# Shaping a minibinder for a Burkholderia protein

The target is a DNA-binding domain-containing protein from an unclassified Burkholderia, possibly just one domain of it.

Target sequence: MDDTLLAAELDLPAIQHWMQAATTHPGGLGAGLAQARALHGAGIERVIATAAGVDPRARLAVYADGYWMRLIACLEAEFPALLRLLGPSLFRFFARAYLARHPSRSPTLHTLGAEFPAFLLRSQRRMANGPRPAMQSFALALATL

Starting minibinder, 79 residues: MSEKARRLLRKLKREFPKNVEENLDDLVEYFAKRGGIEDDPEAKEKLRELMPKIVEMINELAEYYAEELDDDFLEFFLN

The two are predicted to dock like this:
């Protein structure tokens, strides 16, 4: 283990880790900024410059939005029937809810959507608070899509 | 949840059933083909009859998740 980094100093790798913590937090940008501050001792004002009158949070949000849109696009490609049924807006809503509760633990995107059908099935059953024939049929259809 | 996010969700929940109804024939054919029942008129009619109930359940699920997610997410992904 190389112990060359000082806790109070942000070099390029630390800035990159700060950015990743802030922009990819499952709970959204606010939670990500809090975690990045806790991990690195730096608020957004220390990492993102105000340039040309552009709000640093708005600049950071562009990167966070891009990250989530890329993951959601993978889910859209994996579940075309569900996308066809829901349409893009509603699909993205459910996909983001899934990603908030199932942050990526895989080094690849190939397994990103592996638990998406089960997530929707569990959520449907919890909302129903018991079995209904129509709800059971819907849950089984989601599990096979 | 912010008032803006609530308005976006209400709009989405209102528009989703209309979109399904307007495209019902296409959706039934699509899912019938995927389910291997494209040549079964009785099964396709049952699927058609089930679609409004499926839409209702999806809207209920969306409302459930809207209460659990923060407003930044809802504004970005619903707009």

The site is a largely hydrophobic surface that includes the target's Leu85, Leu86, Leu90, Phe93, Phe94 and Phe119, with several arginines around it. The binder's first helix lies by the leucines, its second crosses the phenylalanines, and its third reaches the target's Arg57 and Arg96.

Each trial makes two swaps in the working design, the best binder so far. All structures and changes in binding here are computed predictions, not measurements.

## Trial 1

We start with glycine 35 to arginine and tyrosine 65 to phenylalanine. Gly35 has no regular partner, while Tyr65 sits among the target's Phe93, Ala97 and Phe119 and hydrogen-bonds to Ser123.

The predicted gain is large, and both swaps are kept. Arg35 reaches the target's Phe138 and Leu145, and Phe65 trades the hydrogen bond for contact with Phe94 and Leu120. This greasy pocket may prefer a ring without a hydroxyl, though either swap could be responsible.

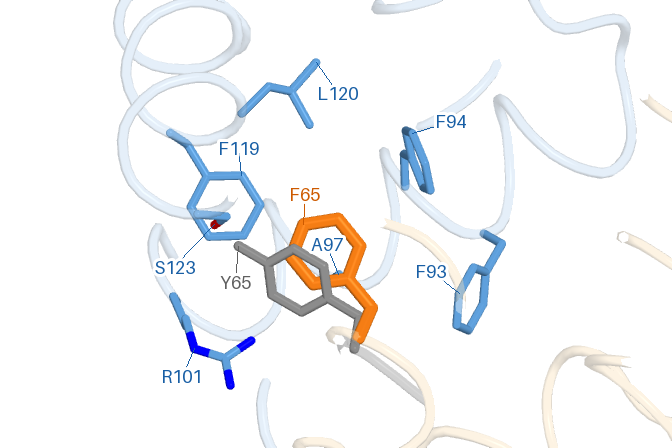
Tyrosine 65 (gray) to phenylalanine (orange), with target residues including Phe94, Leu120 and Ser123 in blue. Dashes in these pictures mark polar contacts in a single prediction; a bond that most other predictions lack is treated as absent in the text.

## Trial 2

Next come glutamate 68 to serine and phenylalanine 73 to isoleucine. Glu68 only grazes the target's Arg101, and Phe73 rests on its Arg96.

This variant is expected to be a stronger binder and becomes the working design. Ser68 stays marginal, while Ile73 keeps the target's Arg96 and adds Gly28. A smaller side chain may fit better beside that loop.

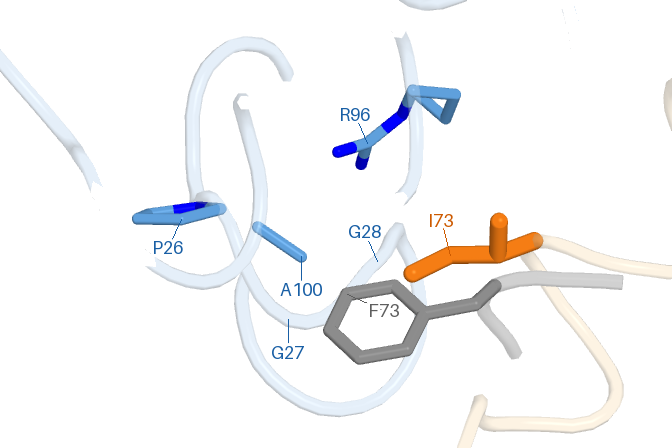
Phenylalanine 73 to isoleucine, by the target's Gly28 and Arg96.

## Trial 3

The swaps are phenylalanine 65 to threonine and alanine 66 to isoleucine. Phe65 fills its pocket, and Ala66 brushes the target's Phe93.

Binding is predicted to weaken sharply. Both new residues touch only the target's Phe93, suggesting that bulk next door cannot replace the missing ring.

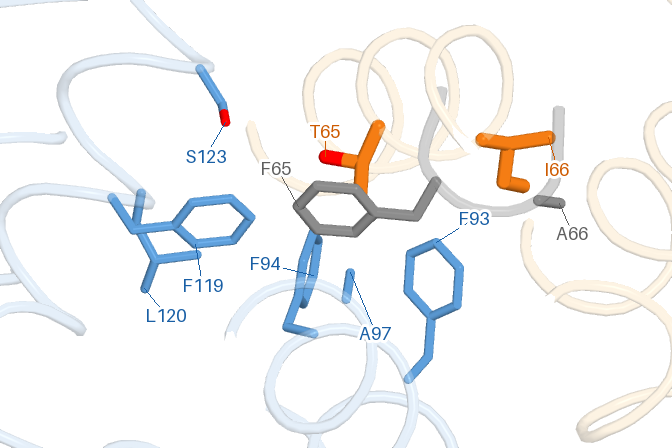
Phenylalanine 65 to threonine and alanine 66 to isoleucine, with the target's Phe93, Phe94 and Phe119.

## Trial 4

This trial pairs phenylalanine 16 to tyrosine with methionine 57 to glutamate. Phe16 lies against the target's Leu86 and Leu90, and Met57 against its Met135.

The pair is predicted to stabilize the complex and is carried forward. Tyr16 keeps its packing and hydrogen-bonds to the target's Leu85 backbone. Glu57 bonds to the target's Ser137 and Phe138 backbone. Both plausibly help by satisfying polar groups around the hydrophobic patch.

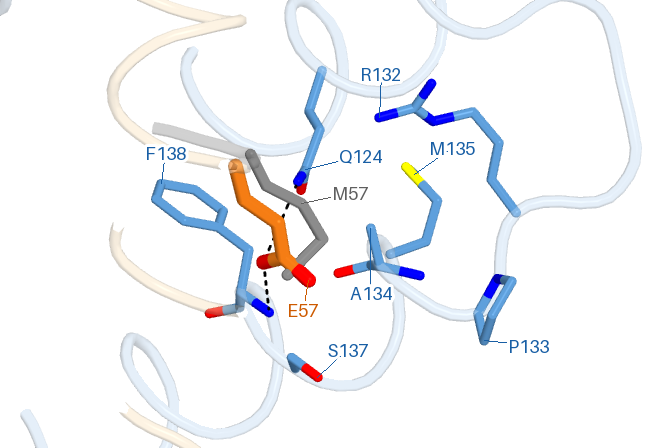
Methionine 57 to glutamate, near the target's Met135, Ser137 and Phe138.

## Trial 5

Here we change glutamate 21 to lysine and isoleucine 73 to glutamate. Glu21 makes no lasting contact, while Ile73 meets the target's Gly27 and Arg96.

The result is a predicted loss. Lys21 stays free, Glu73 merely skims the surface, and the binder's Asp72 loses its bonds to the target's Gly30 and Arg57. Hydrophobic packing at 73 may help seat its neighbor.

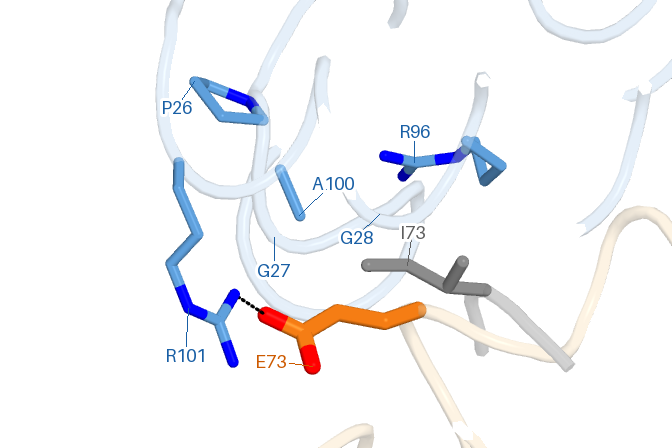
Isoleucine 73 to glutamate, by the target's Pro26, Gly27 and Arg96.

## Trial 6

Phenylalanine 65 to glutamine comes with asparagine 79 to tyrosine. Phe65 reaches the target's Leu120, and the terminal Asn79 has no settled contact.

A weaker binder is expected. Gln65 hydrogen-bonds to the target's Ser123 but loses Leu120, and Tyr79 only grazes its Ser89. The new bond probably cannot repay the cost of burying an amide.

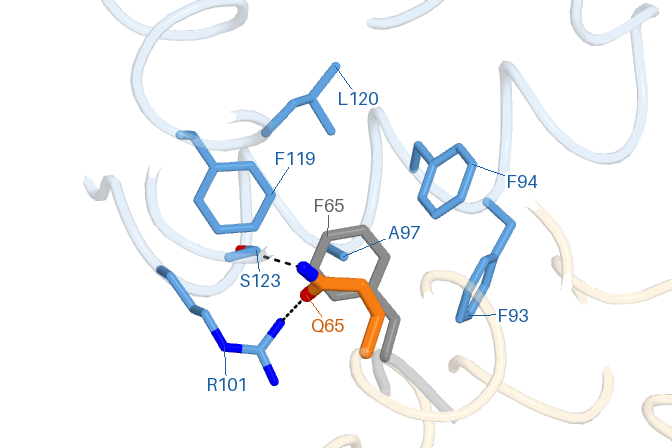
Phenylalanine 65 to glutamine, among the target's Phe93, Leu120 and Ser123.

## Trial 7

The swaps are phenylalanine 31 to threonine and aspartate 72 to histidine. Phe31 covers the target's Ala81 and Leu85. Asp72 forms a salt bridge with the target's Arg57 and a hydrogen bond to its Gly30 backbone.

Together they are predicted to destabilize the complex. Thr31 falls out of contact, while His72 touches the target's Leu29 and hydrogen-bonds to Arg57. Lost packing and the lost charge pair could both contribute.

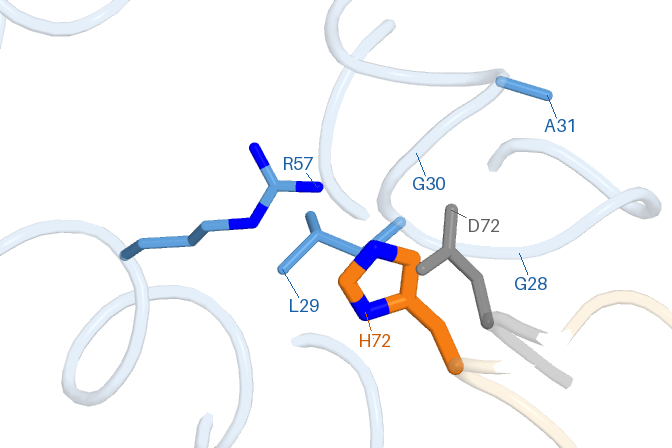
Aspartate 72 to histidine, with the target's Leu29, Gly30 and Arg57.

## Trial 8

Now we try tyrosine 64 to aspartate and aspartate 70 to isoleucine. Tyr64 lies on the target's Ser123 and Met127, and Asp70, in a binder loop, hardly reaches the target's Gly27.

The predicted loss is large. The binder can no longer be placed reliably, so contacts offer no explanation. Replacing an aromatic surface with a charge is one possible cause.

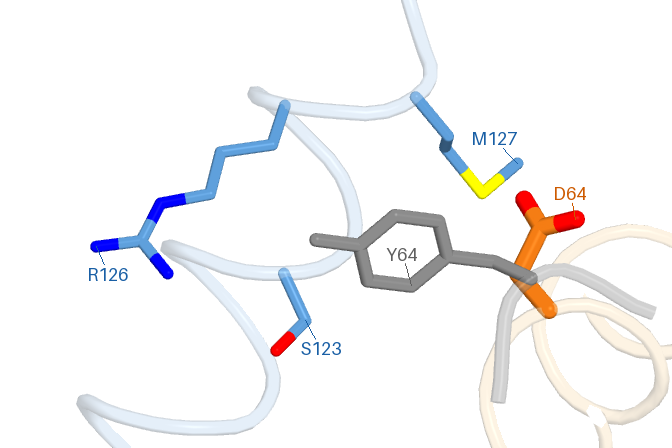
Tyrosine 64 to aspartate, overlaid on the working design's pose by the target's Ser123, Arg126 and Met127.

## Trial 9

Isoleucine 58 to serine and leucine 61 to phenylalanine both alter the second helix. Ile58 touches the target's Leu85, Leu86 and Phe94, and Leu61 its Phe94, Ser123, Gln124 and Met127.

This is expected to be a much weaker binder. Phe61 keeps the same partners, but Ser58 only brushes the target's Leu90. A hole at 58 seems likely, and the larger ring may also crowd the interface.

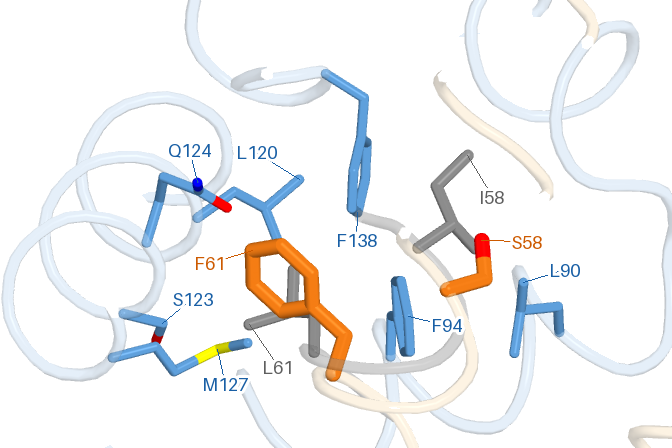
Isoleucine 58 to serine and leucine 61 to phenylalanine, with the target's Leu90, Phe94 and Met127.

## Trial 10

Next are alanine 62 to valine and phenylalanine 65 to methionine. Both old residues touch the target's Phe94, with Phe65 extending across the pocket.

Binding is predicted to weaken. Val62 adds the target's Phe93, but Met65 misses its Leu120 and Ser123. A flexible chain may fill this space less well than a flat ring.

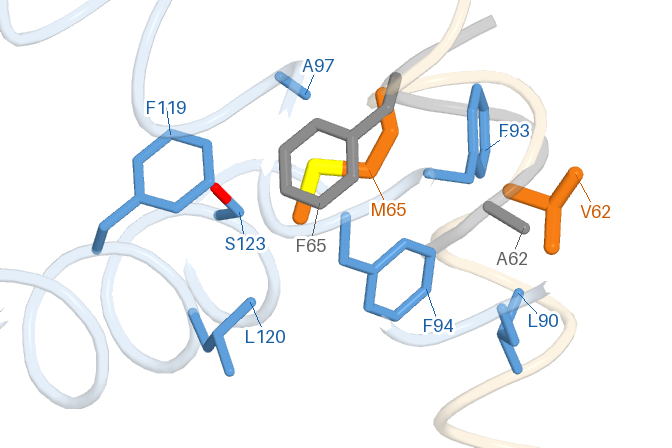
Alanine 62 to valine and phenylalanine 65 to methionine, by the target's Phe93, Phe94 and Leu120.

## Trial 11

We change leucine 12 to valine and isoleucine 73 to phenylalanine. Leu12 contacts the target's Leu90 and Phe93, and Ile73 its Gly27 and Arg96.

A predicted loss follows. Val12 falls short of the target's Phe93, Phe73 leaves its Gly27, and the binder's Asp72 loses its hydrogen bond to the target backbone. This fits trial 2, though neither trial isolates position 73.

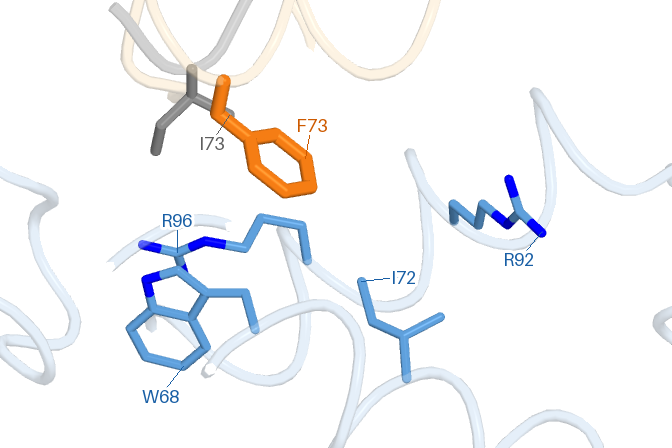
Isoleucine 73 to phenylalanine, with the old binder overlaid on the new pose near the target's Trp68, Arg92 and Arg96.

## Trial 12

The pair is isoleucine 54 to leucine and phenylalanine 76 to tyrosine. Ile54 meets the target's Leu85, and Phe76 its Asp65 and Met69.

Predicted binding is essentially unchanged, so the working design stays. Tyr76 keeps the same partners, and Leu54 adds the target's Ser137 and Phe138. Both positions seem to tolerate similar side chains.

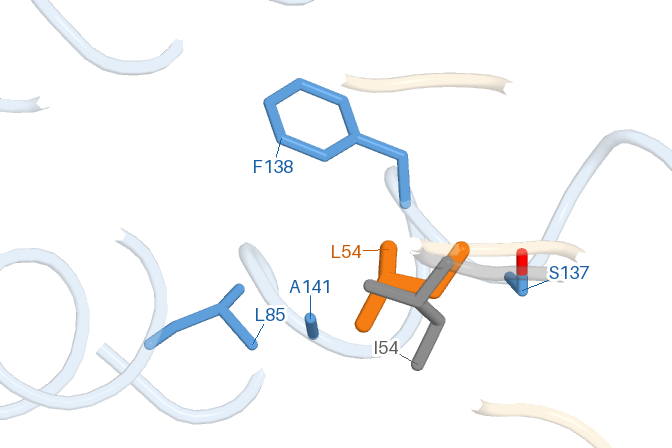
Isoleucine 54 to leucine, near the target's Leu85, Ser137 and Phe138.

## Trial 13

Phenylalanine 65 to isoleucine joins aspartate 72 to tryptophan, replacing the pocket's ring and the partner of the target's Arg57.

The swaps are predicted to destabilize the complex. Ile65 loses the target's Ala97 and Leu120. Trp72 spreads over the target's Gly28, Leu29 and Asp65 but cannot form a salt bridge. Either change could account for the loss.

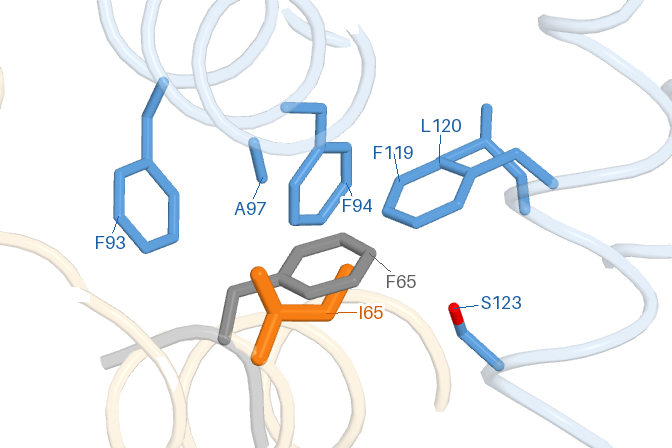
Phenylalanine 65 to isoleucine, among the target's Phe94, Ala97 and Leu120.

## Trial 14

Here the swaps are isoleucine 54 to arginine and leucine 61 to alanine. Ile54 rests on the target's Leu85, while Leu61 spans from its Phe94 to Met127.

A far weaker binder is expected. Arg54 hydrogen-bonds to the target's Met135 backbone and touches Phe138, but Ala61 retains only the target's Phe94. The space leucine leaves empty is a likely cause.

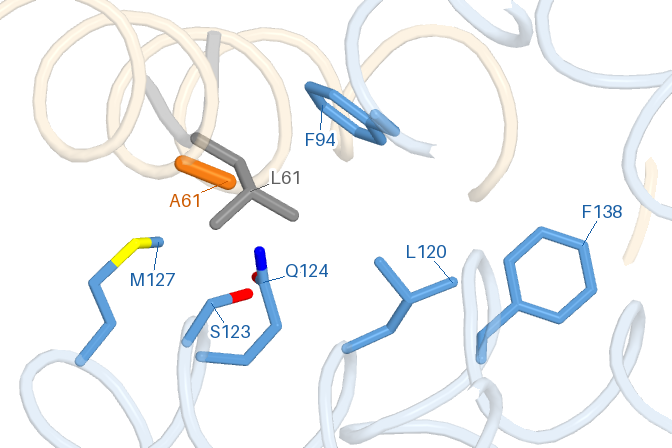
Leucine 61 to alanine, with the target's Phe94, Gln124 and Met127.

## Trial 15

We try isoleucine 54 to methionine and serine 68 to aspartate. Ile54 touches the target's Leu85, and Ser68 just reaches its Arg101.

No clear change in binding is predicted, and neither swap is kept. Met54 adds the target's Ser137 and Phe138, and Asp68 forms a salt bridge with Arg101. The first helix, however, loses contacts with the target's Ala81 and Arg84, perhaps cancelling any benefit.

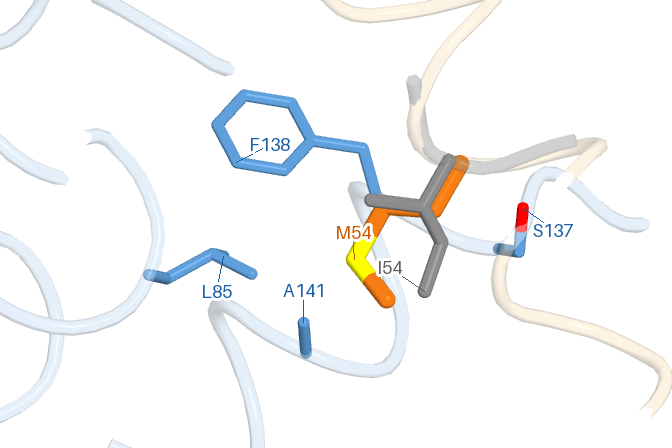
Isoleucine 54 to methionine, by the target's Leu85, Ser137 and Phe138.

## Trial 16

Leucine 61 to serine comes with leucine 74 to glutamine. Leu61 nestles against the target's Phe94 and Met127, and Leu74 against its Phe93.

The pair is predicted to weaken binding greatly. Ser61 makes only glancing contacts and Gln74 has no stable partner, which probably leaves the target's central rings less well covered.

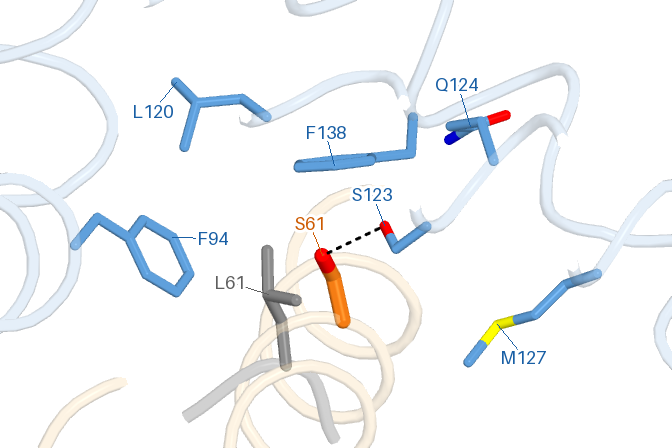
Leucine 61 to serine, near the target's Phe94, Ser123 and Phe138.

## Trial 17

The swaps are arginine 34 to leucine and phenylalanine 65 to isoleucine. Arg34 touches the target's Ala81 and hydrogen-bonds to its Leu145 backbone, while Phe65 occupies the pocket.

The outcome is a predicted loss. Leu34 cannot make that bond, and Ile65 again misses the target's Ala97 and Leu120, so both may contribute.

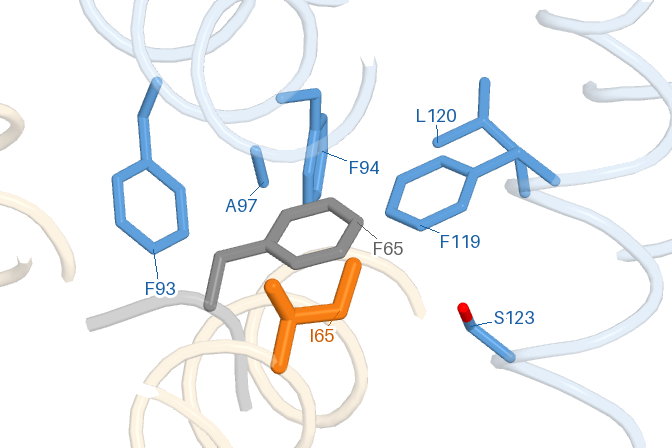
Phenylalanine 65 to isoleucine, with the target's Ala97, Phe119 and Leu120.

## Trial 18

This trial combines phenylalanine 65 to isoleucine with leucine 69 to alanine. Both old residues touch the target's Phe93 and Ala97, Leu69 from a binder loop.

The variant is expected to be a weaker binder. Ala69 loses contact altogether and Ile65 reaches neither the target's Ala97 nor Leu120, probably leaving the pocket underfilled.

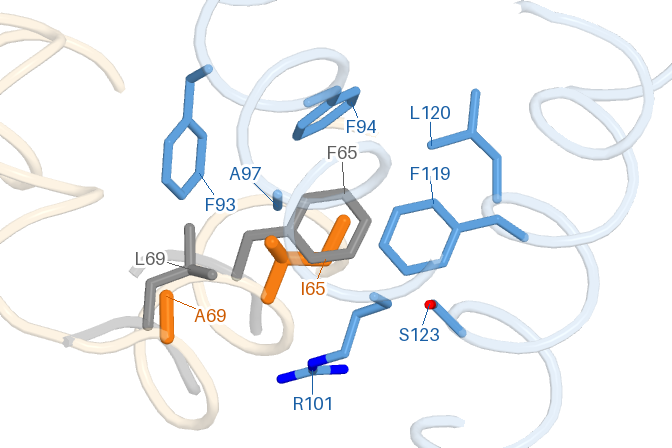
Phenylalanine 65 to isoleucine and leucine 69 to alanine, by the target's Phe93 and Ala97.

## Trial 19

We change phenylalanine 31 to tyrosine and leucine 61 to lysine. Phe31 lies on the target's Ala81 and Leu85, and Leu61 among its Phe94, Gln124 and Met127.

The swaps are predicted to destabilize the complex severely, and the binder shifts. Tyr31 trades the target's Leu85 for Leu142 and Leu145, while Lys61 hydrogen-bonds to the target backbone at Leu120 and Arg122. Burying a charge probably costs more than those bonds return.

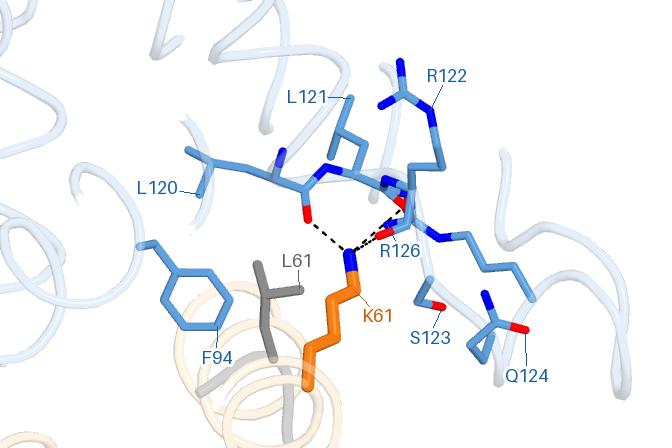
Leucine 61 to lysine, with the target's Phe94, Leu120 and Arg122.

## What this target wants

The best design comes from trial 4 and is expected to be a much stronger binder than the start, with a confidently modelled interface. Its new residues are Tyr16, Arg35, Glu57, Phe65, Ser68 and Ile73.

Final sequence: MSEKARRLLRKLKREYPKNVEENLDDLVEYFAKRRGIEDDPEAKEKLRELMPKIVEEINELAEYFAESLDDDILEFFLN

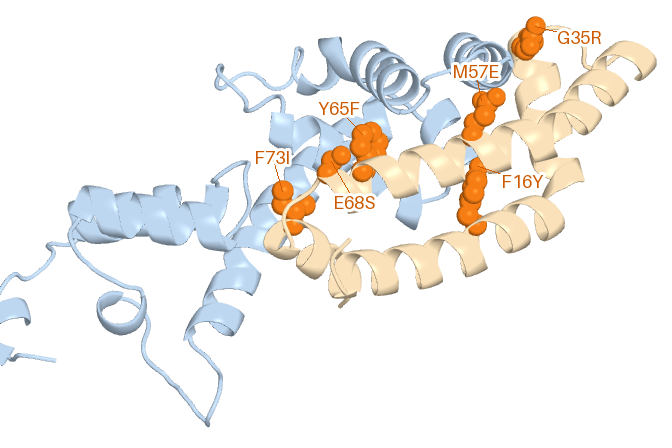
The final complex, with the target pale blue, the binder pale orange and the changed side chains as orange spheres.

Because swaps come in pairs, preferences at single positions are inferences. Above all, the predictions favor close hydrophobic packing around the target's Phe93 and Phe94. On the binder, that means phenylalanine at 65 and leucine at 61, supported by Ile58, Tyr64 and leucines at 12, 69 and 74. Farther out, they favor Phe31 and Ile73.

At the edges, the predictions favor polar binder residues with definite partners: Tyr16, Arg34 and Glu57 bonding to target backbone, and Asp72 pairing with the target's Arg57. Binder positions 54, 68 and 76 appear to accept modest changes without benefit.

The predictions argue against shrinking, enlarging or charging the binder's Leu61, removing the ring at 65, or putting polar side chains where hydrophobic ones pack. A new hydrogen bond in that core is not expected to make up for the lost fit.